# Designing a nanobody against a Pseudomonas immunity protein

The target is an Immunity protein 35 domain-containing protein from Pseudomonas.

Target sequence: MISFEESLDMVINHLSKSPMPLVITYSEGFPDGWLFCFNSKQYVETGDFSFQLVGNGPIFVDKDTGELHFFGTALPPKEYVEEYSLRKRDKK

Starting nanobody, numbered sequentially rather than by an antibody scheme: EVQLVESGGGLVQTGDSLRLSCAASGSMFFINLMAWFRQAPGKQRELVARVNIFGRTNYADFAKVRFTISRDTAKQTVYLQMSSLRPEDTAVYYCAVLLGPFDYWGQGTQVTVSS

Predicted starting complex, target first:
């Protein structure tokens, strides 16, 4: 079982691989892990619409497995997390 | 998820000042972008100002001189100080947390400026 700090480090490391600087915009705790939303650093700092990302679905870190899961943008992030958790429990 | 509760709205006179507050609560660990929007009767919702976690701000042109956005990150609270209010500032003011694809919104607080 990994900590929030470990999951944050994993997400930061993943985002650092992008040639465009990315920053976390939001994180939230859930029973099965942590959710991270992100956007371009320049959009966050300047508000310039031209730097706003599209298709940047949130990243979920499962605290039991340490695996990163990449969600879409078609639903509110919470709904993706709830679907993930239901599927996880149904396999037991 | 995040719940946003605005306060500080009301009926004021032209030239008055008013301070709006918005507290975020819920299971969030980190919020980077908070903002104020407004919607006047018969108009589209428009950005007033936004602030990131480091205190950097962006303002709509109409707000640059008379309005100041600020935040208390420890309390997860954002403020809008409005000065020299005019009747055209009459609107419902909304607090928002800007995630990207799906933002969170408050219920809004009414500001009415009489002449």
């Amino acid at each position: 079982m990994i900590s929030f700090e470990e999951s944050l480090d994993m997400v930061i490391n993943h985002l650092s691989k992008s040639p465009m600087p990315l920053v976390i915009t939001y994180s939230e705790g859930f029973p099965d892990g942590w959710l991270f939303c992100f956007n371009s650093k320049q959009y966050v700092e300047t508000g310039d619409f031209s730097f706003q990302l599209v298709g940047n679905g949130p990243i979920f870190v499962d605290k039991d497995t340490g695996e990163l899961h990449f969600f879409g943008t078609a639903l509110p992030p919470k709904e993706y997390v709830e679907e993930y958790s239901l599927r996880k429990r149904d396999k037991k | 998820e995040v719940q946003l509760v605005e306060s500080g709205g009301g009926l004021v006179q032209t030239g008055d000042s008013l301070r709006l507050s918005c507290a975020a609560s819920g299971s969030m660990f980190f919020i980077n972008l908070m903002a104020w929007f407004r919607q006047a009767p018969g108009k589209q919702r428009e950005l007033v100002a936004r602030v990131n976690i480091f205190g950097r701000t962006n303002y709509a042109d109409f707000a640059k001189v008379r309005f100041t956005i600020s935040r208390d990150t420890a309390k997860q609270t954002v403020y809008l100080q409005m000065s020299s209010l005019r009747p055209e500032d009459t609107a419902v003011y909304y607090c928002a947390v800007l995630l990207g694809p799906f933002d969170y919104w408050g219920q809004g607080t009414q500001v009415t400026v009489s002449s």

All structures and binding effects described here are computed predictions, and none has been measured.

## The patch around target V44

The first design makes the edit L33N in the binder's CDR1, where the leucine rests against target V44. It ranks far lower than the start, and no reliable binding arrangement is predicted for it. Asparagine is close to leucine in size but ends in a polar amide, which probably makes a poor partner for the hydrocarbon side chain of valine.

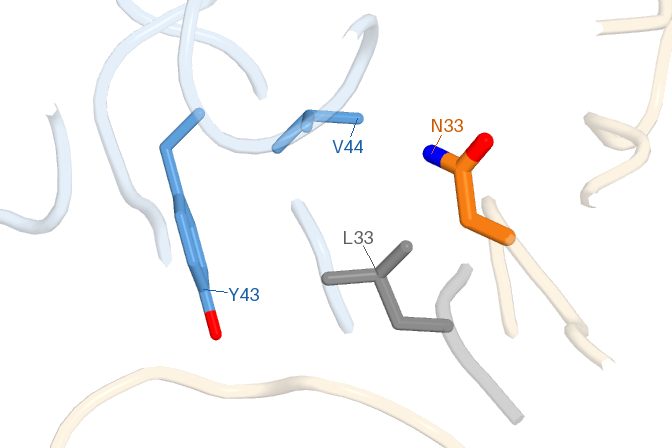
Binder edit L33N beside target Y43 and V44, with the old side chain in gray, the new one in orange and target residues in blue. The close-ups each come from a single predicted structure, whose polar contacts are dashed; only those that persist from model to model count as bonds in the text.

In CDR2, binder N52 only grazes target V44 and E45. With the edit N52F, the design falls far below the start in rank. Its placement on the target is too uncertain to give contacts, but a plausible reading is that the ring needs more room than this site offers. A light contact need not mean there is space to fill.

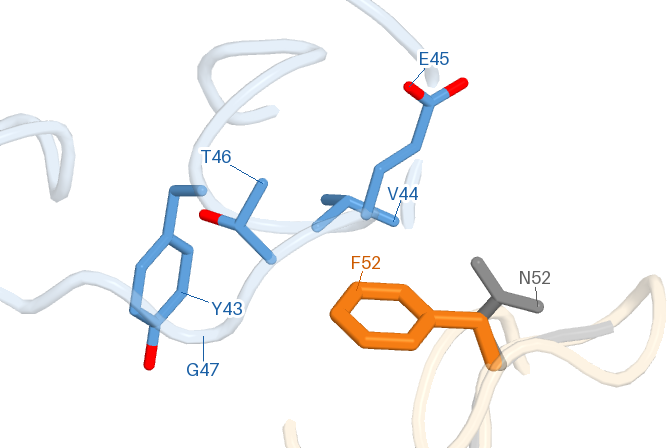
Binder edit N52F, laid onto the earlier design's pose, near target Y43, V44, E45 and T46.

## CDR1 along the target strand

Binder F30 lies against target I24, T25 and Y26, and its backbone hydrogen-bonds to target S27. The edit F30Y leaves the rank about the same, so the start remains the best design so far. Tyrosine touches the same residues and keeps the backbone-to-backbone bond with S27, though another bond to that serine disappears. The ring seems to do the packing, with little gained from the hydroxyl.

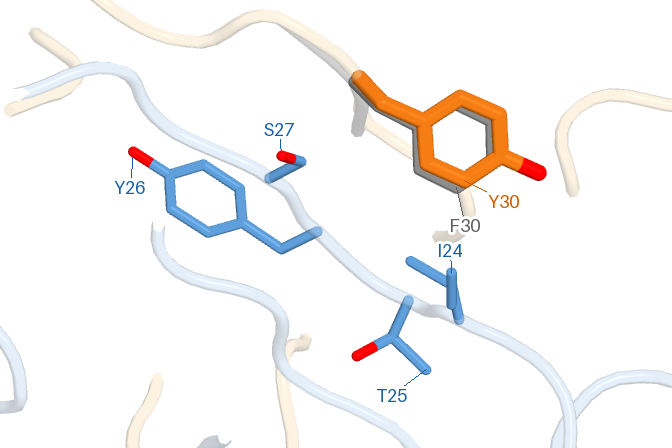
Binder edit F30Y with target I24, T25, Y26 and S27.

The next design pairs F30I with N32L. The first edit removes the ring that covers target I24 to Y26. The second replaces an asparagine that hydrogen-bonds to the backbone of target I24, lies against T25 and pairs with it backbone to backbone. This design ranks far lower and has no dependable predicted pose. Losing the flat ring or the polar amide could each be costly, and the pair cannot separate them.

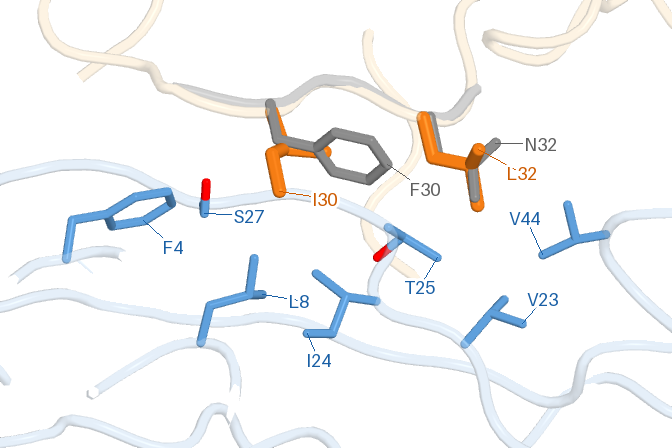
Binder edits F30I and N32L near target F4, I24, T25, S27 and V44.

F30K changes the same ring, this time together with N58S in CDR2, where the asparagine hydrogen-bonds to the backbone of target T46. The result is a far lower rank. With no trustworthy model of the complex, the explanation rests on chemistry. Lysine puts a flexible, charged chain where a ring lay, and serine may be too short to reach T46. Either or both could be responsible.

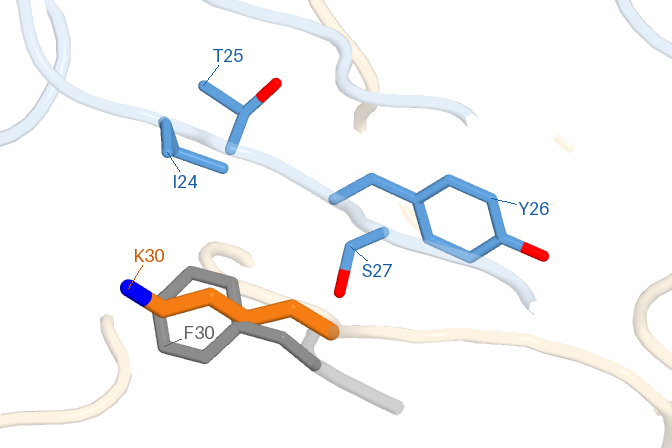
Binder edit F30K, laid onto the earlier design's pose, beside target I24, T25, Y26 and S27.

N32H alone replaces the binder amide that bonds to the backbone of target I24 and sits against T25. The design ranks about level with the start and is not carried forward. Histidine loses the bond to I24, keeps both the backbone pairing and the packing with T25, and reaches target V44. The I24 bond therefore looks dispensable, at least when a compact polar ring supplies another contact.

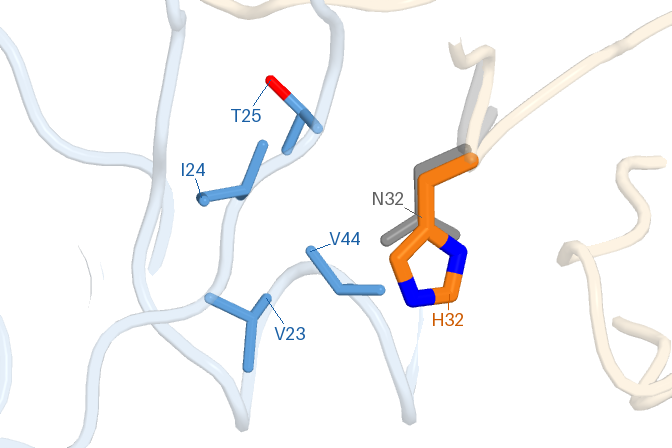
Binder edit N32H among target V23, I24, T25 and V44.

F30W enlarges the binder ring lying over target I24, T25 and Y26. This design ranks lower. Tryptophan keeps those contacts and extends to target F4, but the loop's other contacts shift. Binder S27 loses its packing against target E28 and its backbone bond with G29. Binder M28 leaves target Y26 for G29 and W34, while binder F29 now touches Y26. The larger ring apparently fits only by rearranging its neighbors, at a net cost.

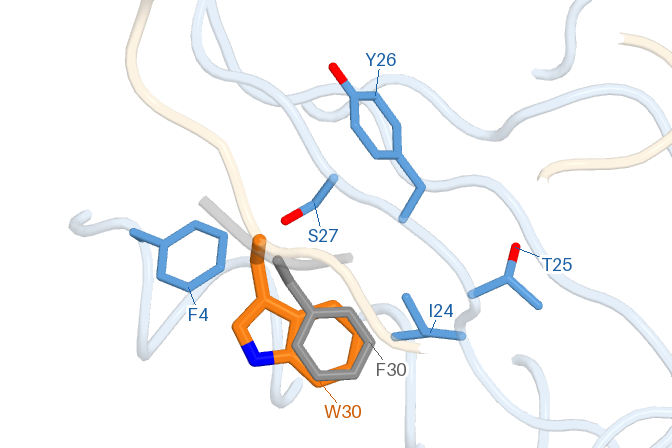
Binder edit F30W with target F4, I24, T25, Y26 and S27.

## Target T46, the stretch from T73 to P77, and the strand

Two distant binder sites change together in N58Q and F102L. N58 bonds to the backbone of target T46, while F102, in CDR3, spreads across target T73, A74, L75, P76 and P77. The pair ranks far lower than the start, and the prediction cannot place it with confidence. A longer amide might miss T46, and leucine offers less surface than phenylalanine, but this design cannot divide the loss between them.

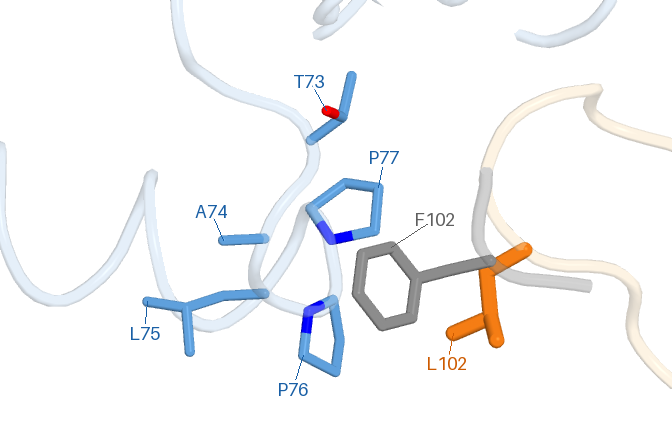
Binder edit F102L beside the target stretch from T73 to P77.

Back in CDR1, binder F29 touches target F4, S27, G29 and W34, and pairs with the backbone of S27. With F29L the design ranks higher and becomes the best design so far, so later designs carry L29. Leucine keeps F4, S27, G29 and the backbone bond, adds target E28, and in this model no longer touches W34. Next door, binder F30 trades one hydrogen bond to target S27 for packing against it. A smaller hydrophobic side chain may settle more easily into this corner.

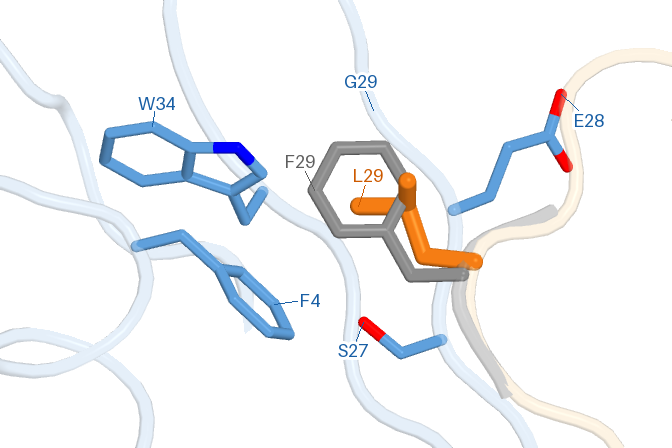
Binder edit F29L among target F4, S27, E28, G29 and W34.

N32F puts a benzene ring in place of the binder asparagine that contacts target I24 and T25. Its rank is far lower than that of the best design so far, and no convincing pose emerges. Histidine was tolerated here, so a ring as such is unlikely to be the problem. Phenylalanine is somewhat larger and cannot hydrogen-bond through its side chain, which may matter so close to the target's polar backbone.

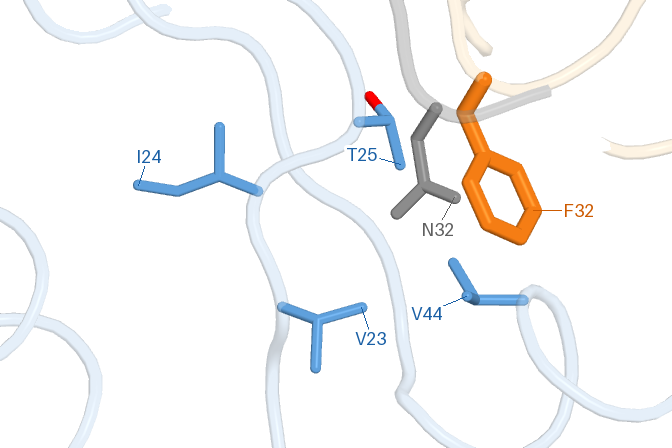
Binder edit N32F near target V23, I24, T25 and V44.

F30Y returns, now alongside L29, where binder F30 lies against target I24 through S27. The rank is essentially unchanged, and phenylalanine stays. Tyrosine reproduces that packing and the backbone bond with target S27. Getting the same answer in both backgrounds suggests that the two rings are largely interchangeable here.

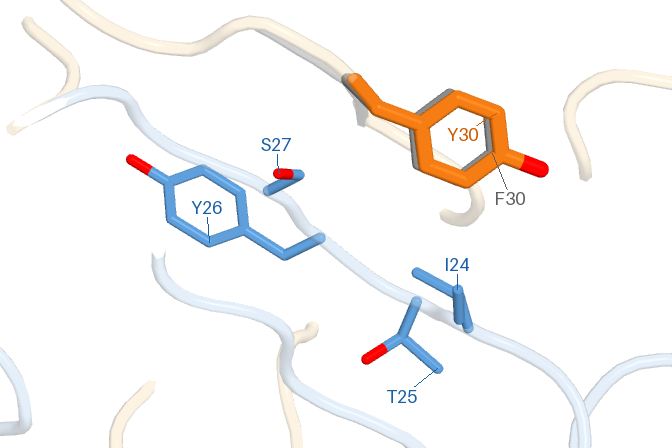
Binder edit F30Y against target I24, T25, Y26 and S27.

The following design combines F30Y with M28S, shortening a binder methionine that, like F30, touches target Y26. It ranks about even with the best design so far, and neither edit is kept. Serine still touches Y26, the new tyrosine no longer does, and the backbone of binder V2 gains a hydrogen bond to it. Since F30Y alone was neutral, the long methionine side chain probably contributes little.

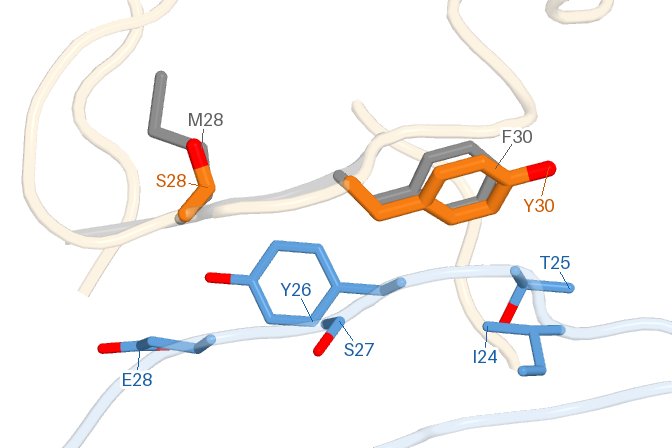
Binder edits F30Y and M28S along target I24, T25, Y26, S27 and E28.

## CDR3 and the V44 patch

D103R reverses the charge of a binder CDR3 residue that has no persistent contact with the target. The design ranks lower. Arginine makes no lasting contact either, yet binder L99 loses its backbone hydrogen bond to target T25, and binder N58 loses its packing against target T46. Direct contacts at position 103 do not explain the result, though an indirect change in the shape of CDR3 is possible.

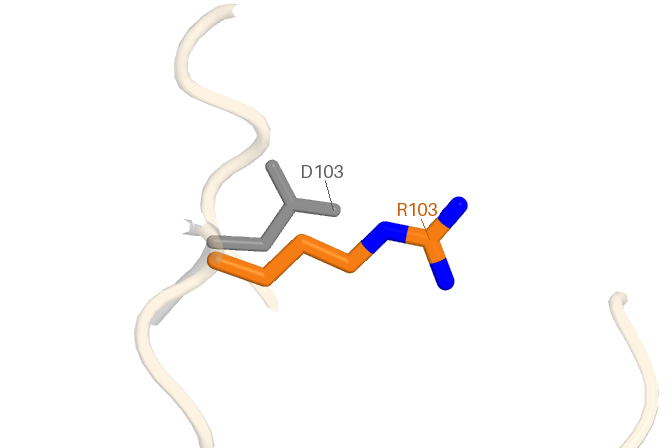
Binder edit D103R, with no target residue close enough to be drawn.

L33N is now made in the L29 background, again replacing the binder leucine that meets target V44. It ranks far below the best design so far. This time there are contacts to inspect. Asparagine still touches V44, but binder R50 loses its bond to the backbone of target Y43, and binder N58 loses both its bond and its packing with T46. A new bond from the backbone of binder E1 to target Y26 does not compensate. Leucine may help seat the neighboring CDR2 contacts.

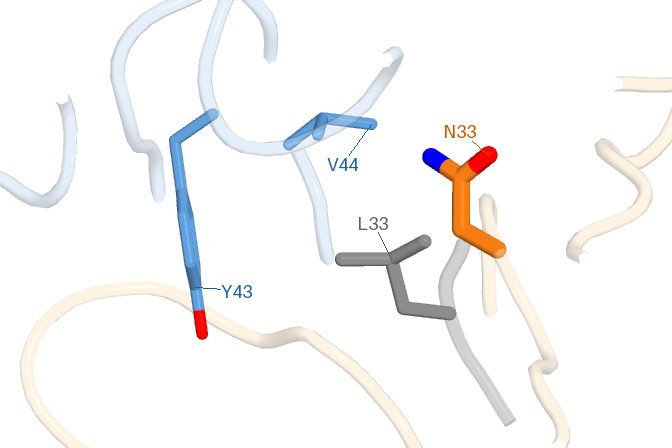
Binder edit L33N next to target Y43 and V44.

F102L, made alone, replaces the binder ring that spans target T73 to P77. The rank comes out lower. Leucine holds on to P76 and P77 but gives up T73, A74 and L75, suggesting that a broad ring covers this stretch better. The drop is smaller than with N58Q included, which hints that the glutamine also hurt, although the two designs differ at position 29 as well.

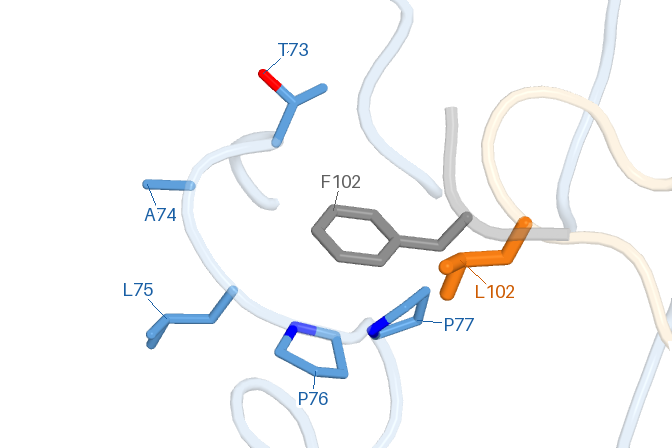
Binder edit F102L with target T73, A74, L75, P76 and P77.

N52T and L99A change CDR2 and CDR3 together. Binder N52 only brushes target V44, while binder L99 lies against target Y26 and C37 and bonds through its backbone to T25. This design ranks far higher and becomes the best design so far, with both edits carried forward.

Threonine now makes a fuller contact with V44. Alanine keeps the contacts leucine had, and binder V97 gains one with target Y26. The salt bridge from binder E1 to target K78 is lost, as is the packing of binder F30 against target S27. Threonine's methyl group may suit the valine without the bulk of phenylalanine, and alanine may let CDR3 sit closer. Neither edit is tested alone, so the gain belongs to the pair.

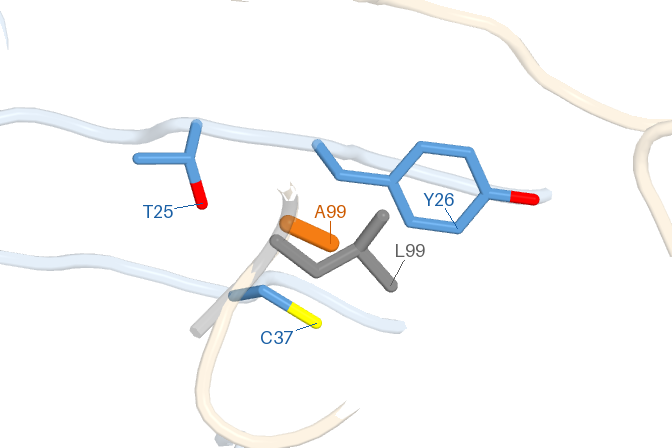
Binder edit L99A beside target T25, Y26 and C37.

L33R places a long, charged side chain where the binder leucine meets target V44. The design ranks far lower, and leucine is retained. Arginine touches both V44 and Y43, but binder R50 loses its hydrogen bonds to their backbones, and binder T52 loses contact with V44. As with asparagine, a polar replacement seems to keep the local contact while unsettling CDR2.

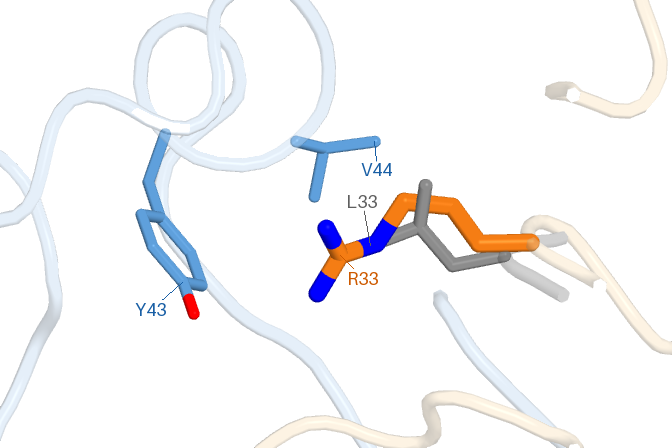
Binder edit L33R beside target Y43 and V44.

## The whole interface

The best design overall carries F29L, N52T and L99A. It ranks far higher than the start, and its interface is predicted with confidence.

Final nanobody sequence: EVQLVESGGGLVQTGDSLRLSCAASGSMLFINLMAWFRQAPGKQRELVARVTIFGRTNYADFAKVRFTISRDTAKQTVYLQMSSLRPEDTAVYYCAVLAGPFDYWGQGTQVTVSS

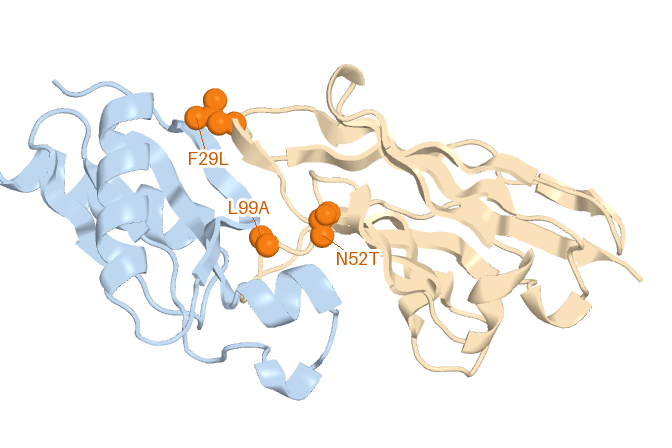
The final complex, with the target in pale blue, the binder in pale orange and side chains that differ from the start as orange spheres.

The predictions favor a binder whose CDR1 runs along target I24 to G29, held by backbone hydrogen bonds from positions 27, 29, 30 and 32. Leucine is preferred to phenylalanine at binder position 29. Position 30 suits phenylalanine or tyrosine better than tryptophan, while isoleucine and lysine appear only in low-ranking pairs. Position 32 accepts polar asparagine or histidine, but not phenylalanine. Position 28 seems more forgiving.

Around target V44, the models favor hydrophobic leucine at binder position 33 and a compact residue at 52, with R50 and N58 bonding to the target backbone between Y43 and T46. Asparagine or arginine at 33 and phenylalanine at 52 are all predicted to be very costly.

In CDR3, the favored combination has alanine at 99 against target Y26 and C37, an edit supported only together with threonine at 52. Phenylalanine is preferred to leucine at 102, over target P76 and P77, and aspartate to arginine at 103, even without a steady contact. Overall, the predictions favor side chains that fit closely and leave the backbone hydrogen bonds intact, and they disfavor extra bulk or charge that displaces those bonds.